The binder covers a patch of Bacteroidales glucosaminidase made of two helical stretches and the loop between them. Alanines and a valine make up much of this surface, alongside a tyrosine, two glutamines and a glutamate.

Target sequence: MEKGEFVKGYGGAARMAGELYGMNPVVILAQAAIESGWGESTLAVKYHNFFGITGYGVTNAYWHGGKTDLGSGGLLFRRYDTPEHSFLDFARLVFTAYPQAAAVSAYPAAYAQEIAYSRYISEVNGDNRAAYRKMLVSIARQIQLLISN

Starting binder, a 73-residue minibinder: MSVEEMTREELEKELKAIIKEVGFSKLPKRLQTAITAYFKQPEKSSIISLQEIVKDARLQKKKYRKRKGLKDQ

Computed backbone of the complex, before any changes:
């Protein structure tokens, strides 16, 4: 999917989630792009999970307990009825579990720092906090430019 | 002075001065949210967060002074 098509296609979901949870839709969309490969991952296309949220924990208004291991026999990921549900569940997660990040989401550099150095990023899975931060800032800038034309 | 050249203490002092001059309730909601979260637990916020807050606060101070006819000193 072209980056402009991704922003146009999922910008509405990001704005809805951002409005409800007081978050900047630009950083929501940036993380969706990072976690789903600009909407092209099997998890996003088939199971509507744009953020890679794991299939554990308590159900809520947006996640009704559906799970997939992507055929791996390993780690479980959430399944959603719609892409919008995954955007809402993500915003809910950040608002509740990562309030320092949520509070500064209007400032992508601040948001990226707070997220990358929180428990949101697991180094056990080979993630690199500094690389994630840099990537989030870069992609948020790209999305801001695409939104502004 | 660039926010990247300032200590956390210097940034907090400038931020508090801007809040006093402009008025907390007159700041944009995004800035009110960020300031409130920062001072609740400053030790849990990165200096990058504070730098971004101060940059936005400086813009609001300049805008406020322009409306009042004051020079940005």
């Amino acid at each position: 999917m072209e980056k402009g098509e991704f922003v146009k296609g999922y910008g509405g979901a990001a704005r809805m989630a951002g409005e409800l949870y007081g978050m900047n839709p630009v950083v929501i969309l940036a993380q969706a792009a990072i976690e789903s490969g600009w909407g092209e991952s099997t998890l996003a296309v088939k199971y509507h999970n744009f953020f890679g949220i794991t299939g554990y924990g308590v159900t809520n208004a947006y996640w009704h307990g559906g799970k997939t291991d992507l055929g791996s026999g390993g780690l479980l990921f959430r399944r959603y009825d719609t892409p919008e549900h995954s955007f809402l569940d993500f915003a809910r997660l950040v608002f509740t579990a990562y309030p320092q990040a949520a509070a500064v989401s209007a400032y992508p550099a601040a948001y990226a720092q707070e997220i990358a150095y929180s428990r949101y990023i697991s180094e056990v899975n080979g993630d690199n906090r500094a690389a994630y931060r840099k990537m989030l800032v870069s992609i948020a800038r790209q999305i801001q430019l695409l939104i502004s034309n | 002075m660039s926010v990247e050249e300032m200590t956390r203490e210097e940034l907090e002092k400038e931020l508090k001065a801007i809040i006093k001059e402009v008025g907390f309730s007159k700041l944009p909601k995004r800035l009110q949210t960020a300031i409130t979260a920062y001072f609740k637990q400053p030790e849990k916020s990165s200096i990058i967060s504070l730098q971004e807050i101060v940059k936005d606060a400086r813009l609001q101070k300049k805008k406020y002074r322009k409306r009042k006819g004051l020079k940005d000193q």

All structures here, and all gains, losses and ties, come from computation rather than measurement. Each mutant is compared with the baseline, the best design up to that point.

## Mutant 1: S46→K

What happens when S46→K puts a lysine in the loop before the binder's third helix?

Prediction: The mutant is less likely to bind, by the model. S46 hydrogen-bonds through its backbone to the target's E114, whereas the lysine version has no reliable placement on the target. A nearby glutamate evidently does not guarantee that a positive charge will help.

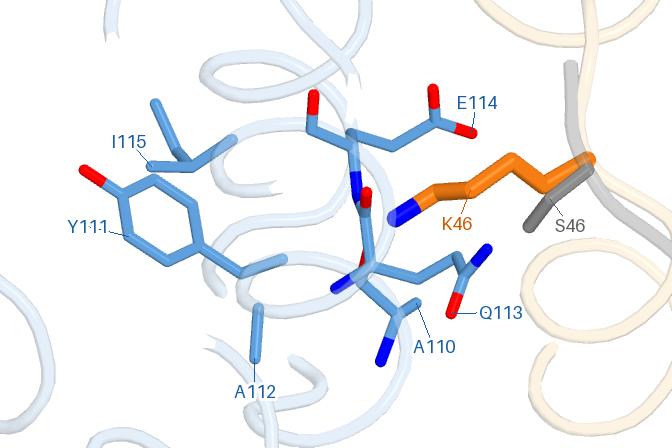
S46→K overlaid on the baseline pose near the target's Q113 and E114, with the old side chain gray, the new one orange and target residues blue. Each close-up shows one of several predicted models, with close polar atoms joined by dashes; a bond that most other predictions lack is treated as absent in the text.

## Mutant 2: E14→D

Does E14→D, which shortens an acidic side chain in the binder's first helix, make a difference?

Prediction: The modelled chance of binding stays about the same. Neither residue makes steady contact with the target, and the charge is preserved, which probably explains the tie. The baseline keeps E14.

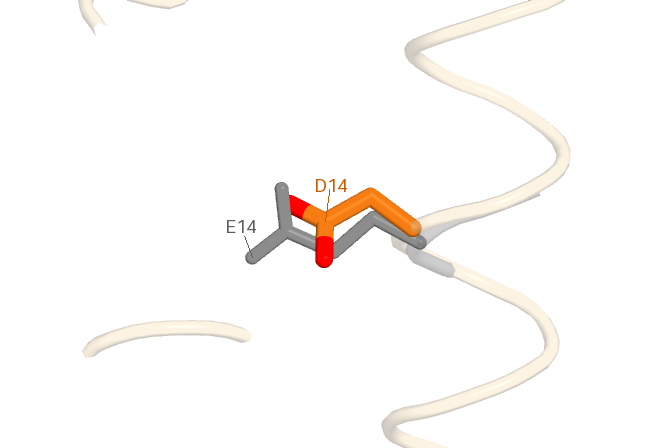
E14→D, with no target residue close enough to be drawn.

## Mutant 3: A34→Y

How does the binder fare with A34→Y in its second helix?

Prediction: The model makes binding less likely. A34 only grazes the target's A103, V104 and Y107, and with tyrosine the complex becomes uncertain. Such light contact may mark a gap too narrow for a ring.

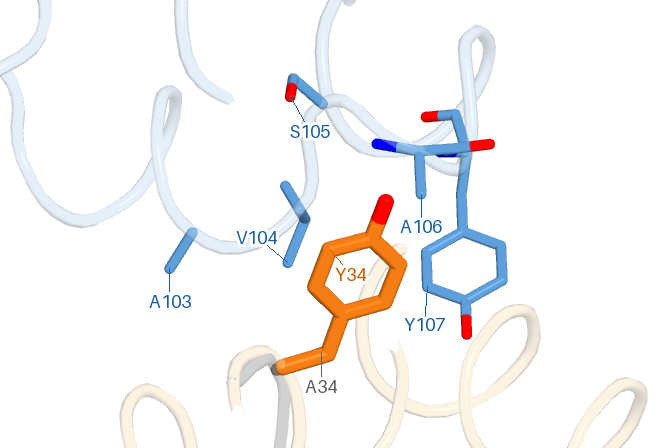
A34→Y overlaid on the baseline pose beside the target's A103, V104 and Y107.

## Mutant 4: S46→L

What does a hydrophobic side chain do in the binder's loop, with S46→L?

Prediction: This mutant is computed to be less likely to bind. Serine's backbone hydrogen bond to the target's E114 gives way to an arrangement the model cannot settle. Leucine has a backbone NH too, so that bond alone does not explain the result. A purely nonpolar side chain may sit poorly beside the glutamate.

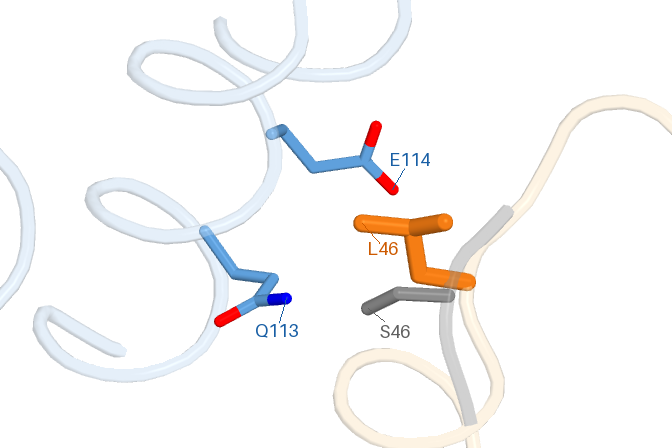
S46→L next to the target's Q113 and E114.

## Mutant 5: D56→M

In the binder's third helix, what follows from D56→M?

Prediction: The likelihood of binding falls in the model. D56 both rests against the target's Y107 and hydrogen-bonds to it, while the methionine mutant lacks a dependable pose. A carboxylate is a good partner for a tyrosine hydroxyl, and methionine's sulfur is probably a poor substitute.

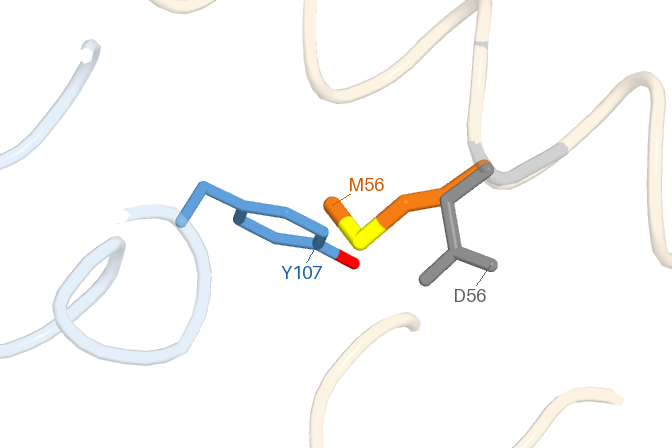
D56→M overlaid on the baseline pose beside the target's Y107.

## Mutant 6: S45→D

What is the effect of S45→D, which adds a negative charge to the binder's loop?

Prediction: Binding becomes less likely, by the model. S45 forms a hydrogen bond with the target's Q100, and no trustworthy complex emerges with aspartate. The cost of shielding a charge from water, or repulsion from the target's nearby E114, could be responsible.

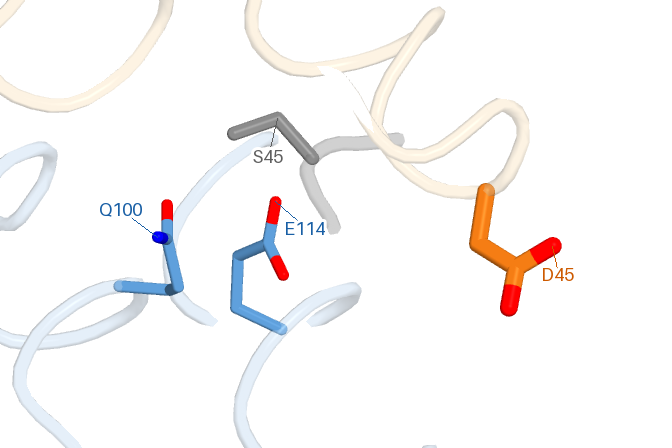
S45→D overlaid on the baseline pose near the target's Q100 and E114.

## Mutant 7: R30→L

How does R30→L, in the binder's second helix, compare with the baseline?

Prediction: The model rates it less likely to bind. R30 lies against A106 in the target's loop, but with leucine the binder's position is unresolved. Leucine might seem a natural partner for alanine, yet it lacks arginine's reach and polar tip, either of which may matter.

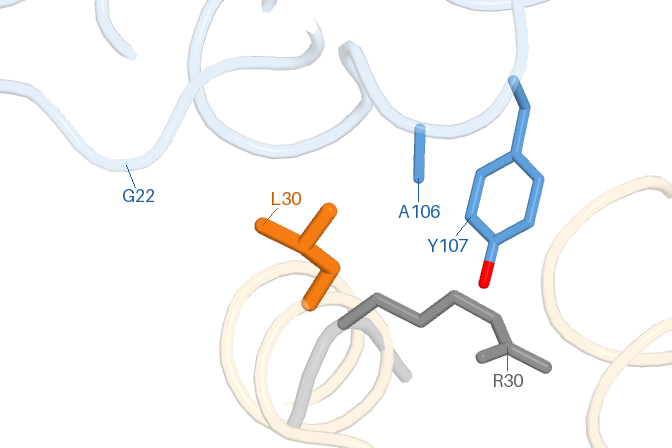
R30→L with the target's A106 and Y107.

## Mutant 8: E52→R

What comes of reversing a charge in the binder's third helix with E52→R?

Prediction: The result is a design less likely to bind, according to the model. E52 lies across the target's Y107, A109 and A110, and the arginine mutant cannot be placed with confidence. Those partners are uncharged, so the contacts offer no simple reason for the loss.

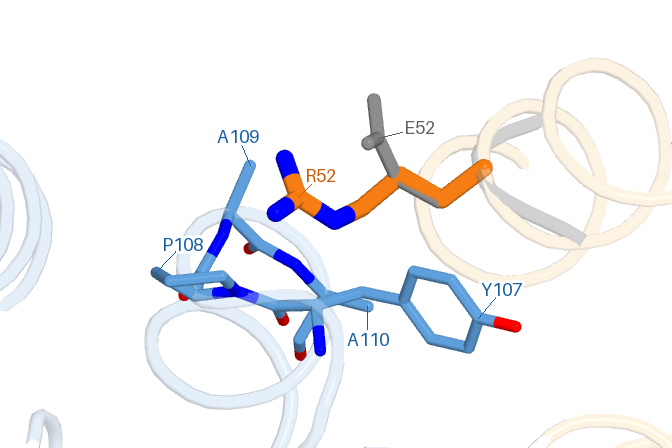
E52→R overlaid on the baseline pose near the target's Y107, A109 and A110.

## Mutant 9: R30→K

What if the binder's second helix keeps its positive charge through R30→K?

Prediction: By the model, this binder is less likely to bind. Arginine's contact with the target's A106 is replaced by an uncertain pose. Since leucine and lysine both fall short, the position seems to depend on arginine's length or flat guanidinium group, beyond charge alone.

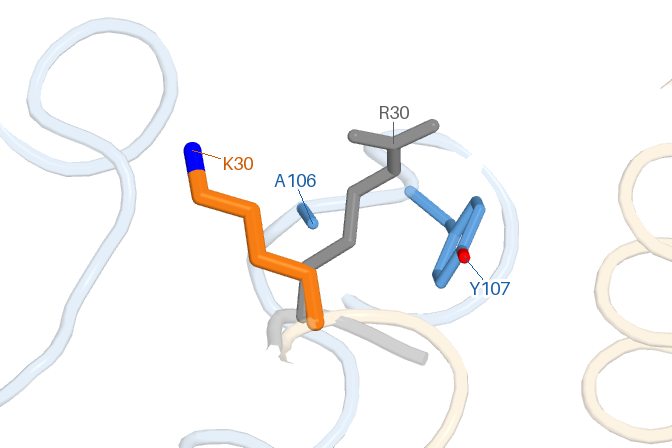
R30→K beside the target's A106 and Y107.

## Mutant 10: A34→M

How is a flexible hydrophobic side chain received in the binder's second helix, with A34→M?

Prediction: The computed likelihood of binding drops. Alanine brushes the target's A103, V104 and Y107, whereas methionine leaves the model unsure where the binder sits. A flexible chain and a rigid ring both lose here, which points to limited room.

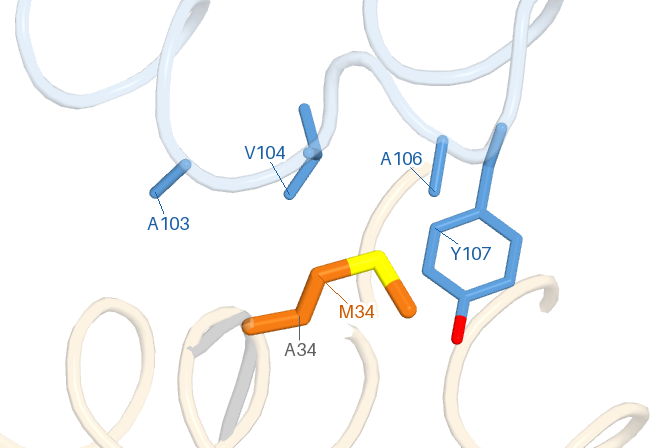
A34→M overlaid on the baseline pose near the target's A103, V104 and Y107.

## Mutant 11: D56→A

What does trimming a side chain in the binder's third helix do, with D56→A?

Prediction: It leaves the design less likely to bind in the model. Alanine cannot reproduce aspartate's side-chain hydrogen bond to the target's Y107, and no convincing pose is found. With both a longer and a shorter nonpolar residue losing, that bond is the probable common factor.

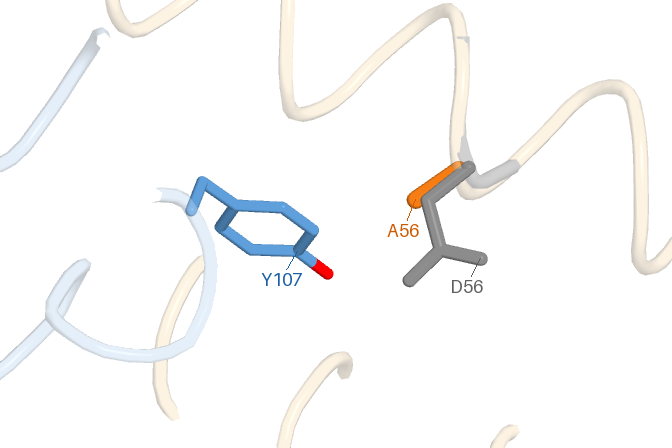
D56→A overlaid on the baseline pose next to the target's Y107.

## Mutant 12: L31→A

How does the design respond to L31→A in its second helix?

Prediction: It is more likely to bind, by the model, and L31→A joins the baseline. Leucine and alanine each make only glancing contact with the target's Y107, so the contacts do not account for the gain. Less bulk may let the helix settle more comfortably.

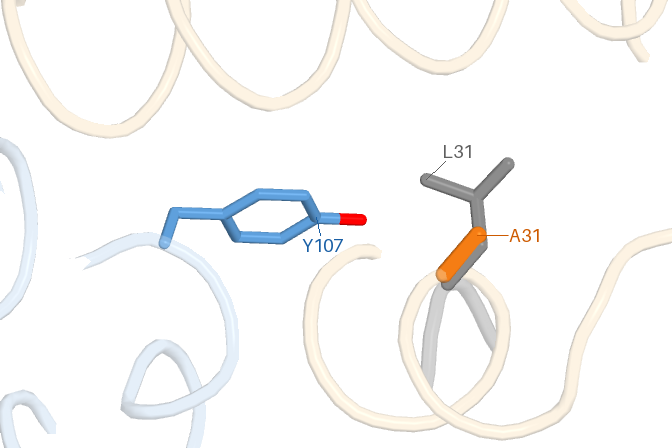
L31→A near the target's Y107.

## Mutant 13: S45→K

What happens when S45→K brings a positive charge into the binder's loop?

Prediction: The model finds this mutant far less likely to bind. In the current baseline, S45 only skims the target's Q100 and E114, and with lysine there is no reliable pose. Both charges have now lost at this position, suggesting that the site disfavors charged groups of either sign.

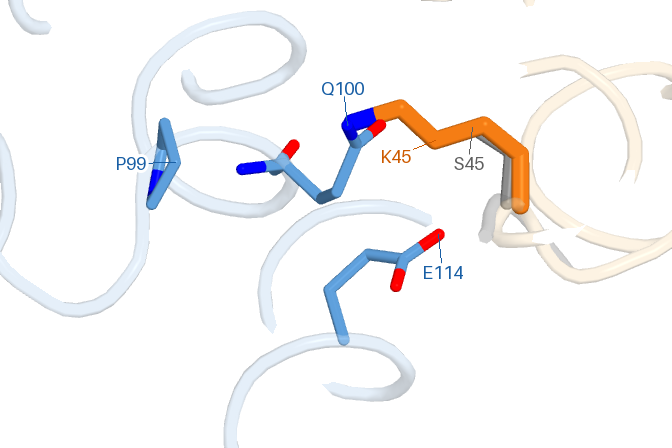
S45→K overlaid on the baseline pose near the target's Q100 and E114.

## Mutant 14: I48→V

Does removing a single carbon with I48→V, in the binder's third helix, matter?

Prediction: Binding is more likely in the model, and I48→V is carried forward with L31→A. Valine rests on the target's Q113 just as isoleucine does. The unchanged contact leaves the cause open, though a more compact hydrophobic group may fit better.

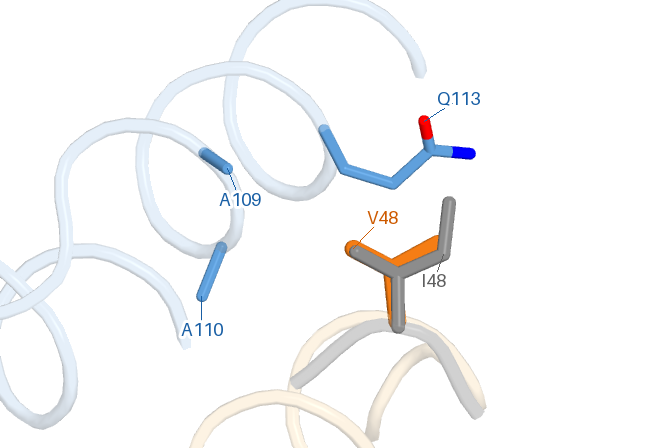
I48→V with the target's A109, A110 and Q113.

## Mutant 15: K44→W

What does a large aromatic residue do in the binder's loop, with K44→W?

Prediction: It makes the binder less likely to bind, by the model. Tryptophan leans on the target's Q100 as lysine does, and the binder's S46 gains a side-chain hydrogen bond to the target's E114. These contacts do not explain the decline. The larger ring finds no new partner and may be left exposed to water.

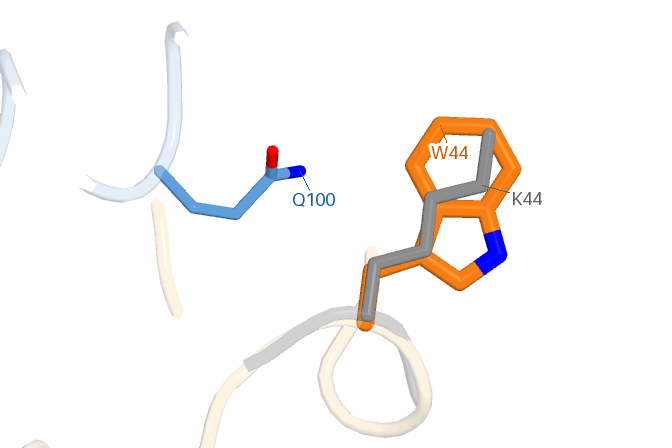
K44→W beside the target's Q100.

## Mutant 16: V48→T

What follows when V48→T swaps a methyl group for a hydroxyl in the binder's third helix?

Prediction: The modelled chance of binding goes down. Threonine keeps valine's contact with the target's Q113, and the extra bond from the binder's S46 to the target's E114 appears again. The two side chains are similar in shape, so the loss plausibly reflects polarity. Valine's edge over both isoleucine and threonine suggests a preference for something small and nonpolar.

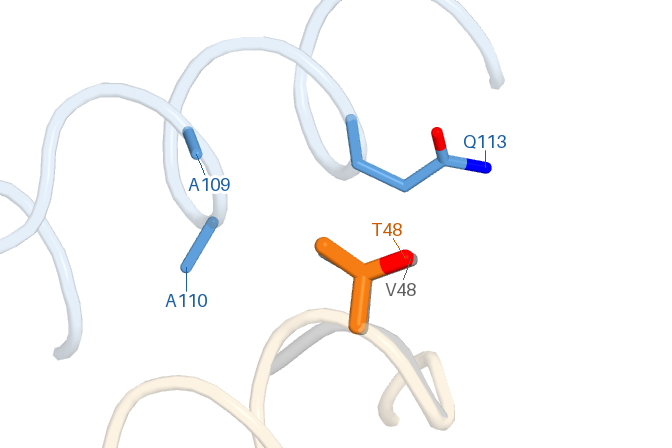
V48→T with the target's A109, A110 and Q113.

## Mutant 17: S45→F

How does the binder fare with an aromatic ring in its loop, through S45→F?

Prediction: It is far more likely to bind, by the model, and S45→F enters the baseline. Where serine just brushes the target's Q100 and E114, phenylalanine lies against Q100, A103 and V104. Elsewhere, the binder's I53 meets the target's Y107 and its S46 adds a side-chain hydrogen bond to E114, while its T33 loses contact with A103.

The ring probably helps by covering the nonpolar A103 and V104, which would also fit the poor showing of aspartate and lysine. The S46 bond is unlikely to be the whole reason, since it also appears in the losing K44→W and V48→T mutants.

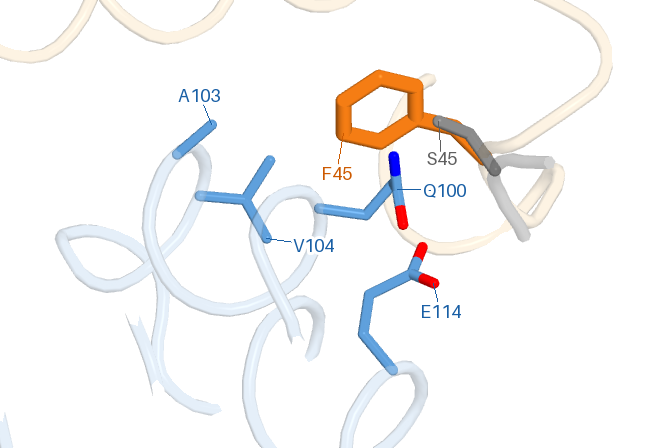
S45→F among the target's Q100, A103, V104 and E114.

## Mutant 18: E52→W

What is the effect of E52→W, a bulky substitution in the binder's third helix?

Prediction: The model rates binding about as likely as before, so E52 stays. Tryptophan covers the same target residues, Y107, A109 and A110, but the binder's R30 and I53 both lose contact with Y107. Any benefit from the ring may be offset by those losses. Bulk and the missing negative charge are tolerated here, so arginine's earlier loss may stem from its positive charge, although the baselines differ.

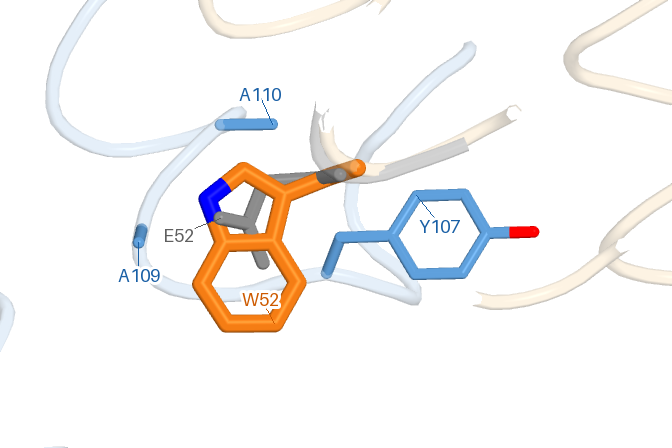
E52→W against the target's Y107, A109 and A110.

## Mutant 19: S46→H

What does S46→H, placing a polar ring in the binder's loop, do?

Prediction: The computed likelihood of binding is essentially unchanged, and the baseline keeps S46. Histidine retains the backbone hydrogen bond to the target's E114 and gives up serine's side-chain bond, instead pressing against Q113, E114 and Y117. The trade appears even. Size alone therefore seems not to explain the lysine and leucine results, though those come from the starting design.

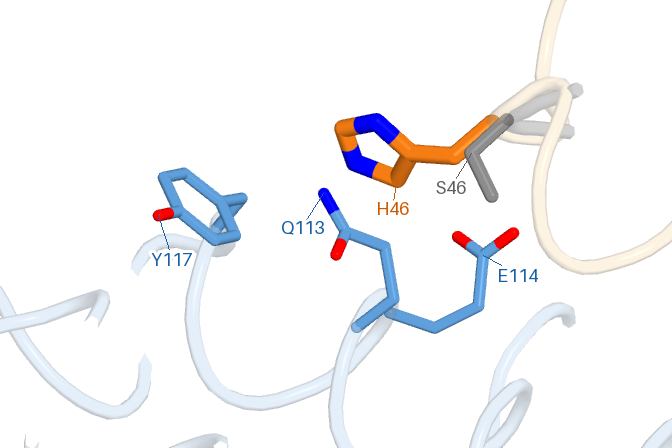
S46→H near the target's Q113, E114 and Y117.

## What the target wants from a binder

The best design overall carries L31→A/S45→F/I48→V. By the model, it is far more likely to bind than the starting design, and its interface is predicted with confidence.

Final binder: MSVEEMTREELEKELKAIIKEVGFSKLPKRAQTAITAYFKQPEKFSIVSLQEIVKDARLQKKKYRKRKGLKDQ

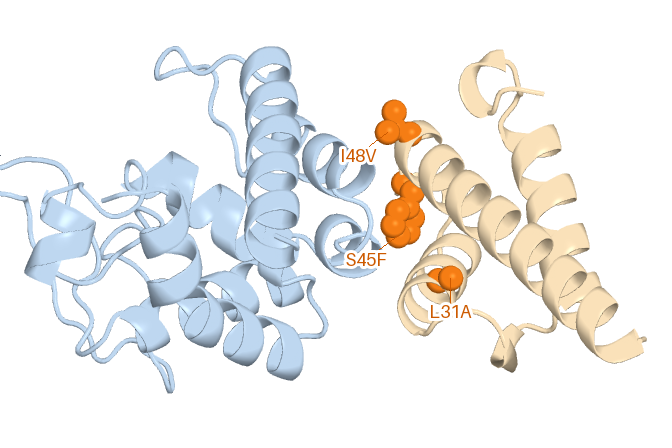
The whole final complex, with the target pale blue, the binder pale orange and the side chains that differ from the start as orange spheres.

The predictions favor phenylalanine at binder position 45, covering the target's Q100, A103 and V104. This change gives the largest computed gain, while either charge there is disfavored. Next door, lysine at 44 suits the target's Q100 better than tryptophan does.

Around the target's Y107, the predictions favor aspartate at binder position 56 for its hydrogen bond and arginine at 30, which also reaches A106. Glutamate at 52 covers Y107, A109 and A110, and tryptophan does about as well. The binder's I53 adds contact with Y107, though no mutant tests it.

At the target's E114, the favored partner is a neutral polar residue at binder position 46, serine or histidine, with its backbone hydrogen bond intact. The binder's S49, also untested, supplies another hydrogen bond to E114. Small nonpolar side chains are preferred at the remaining tested interface positions: valine at 48 against the target's Q113, and alanine at 31 and 34.

The predictions argue against bulk at binder position 34, a hydroxyl at 48, nonpolar replacements at 56, arginine at 52, and leucine or lysine at either 30 or 46.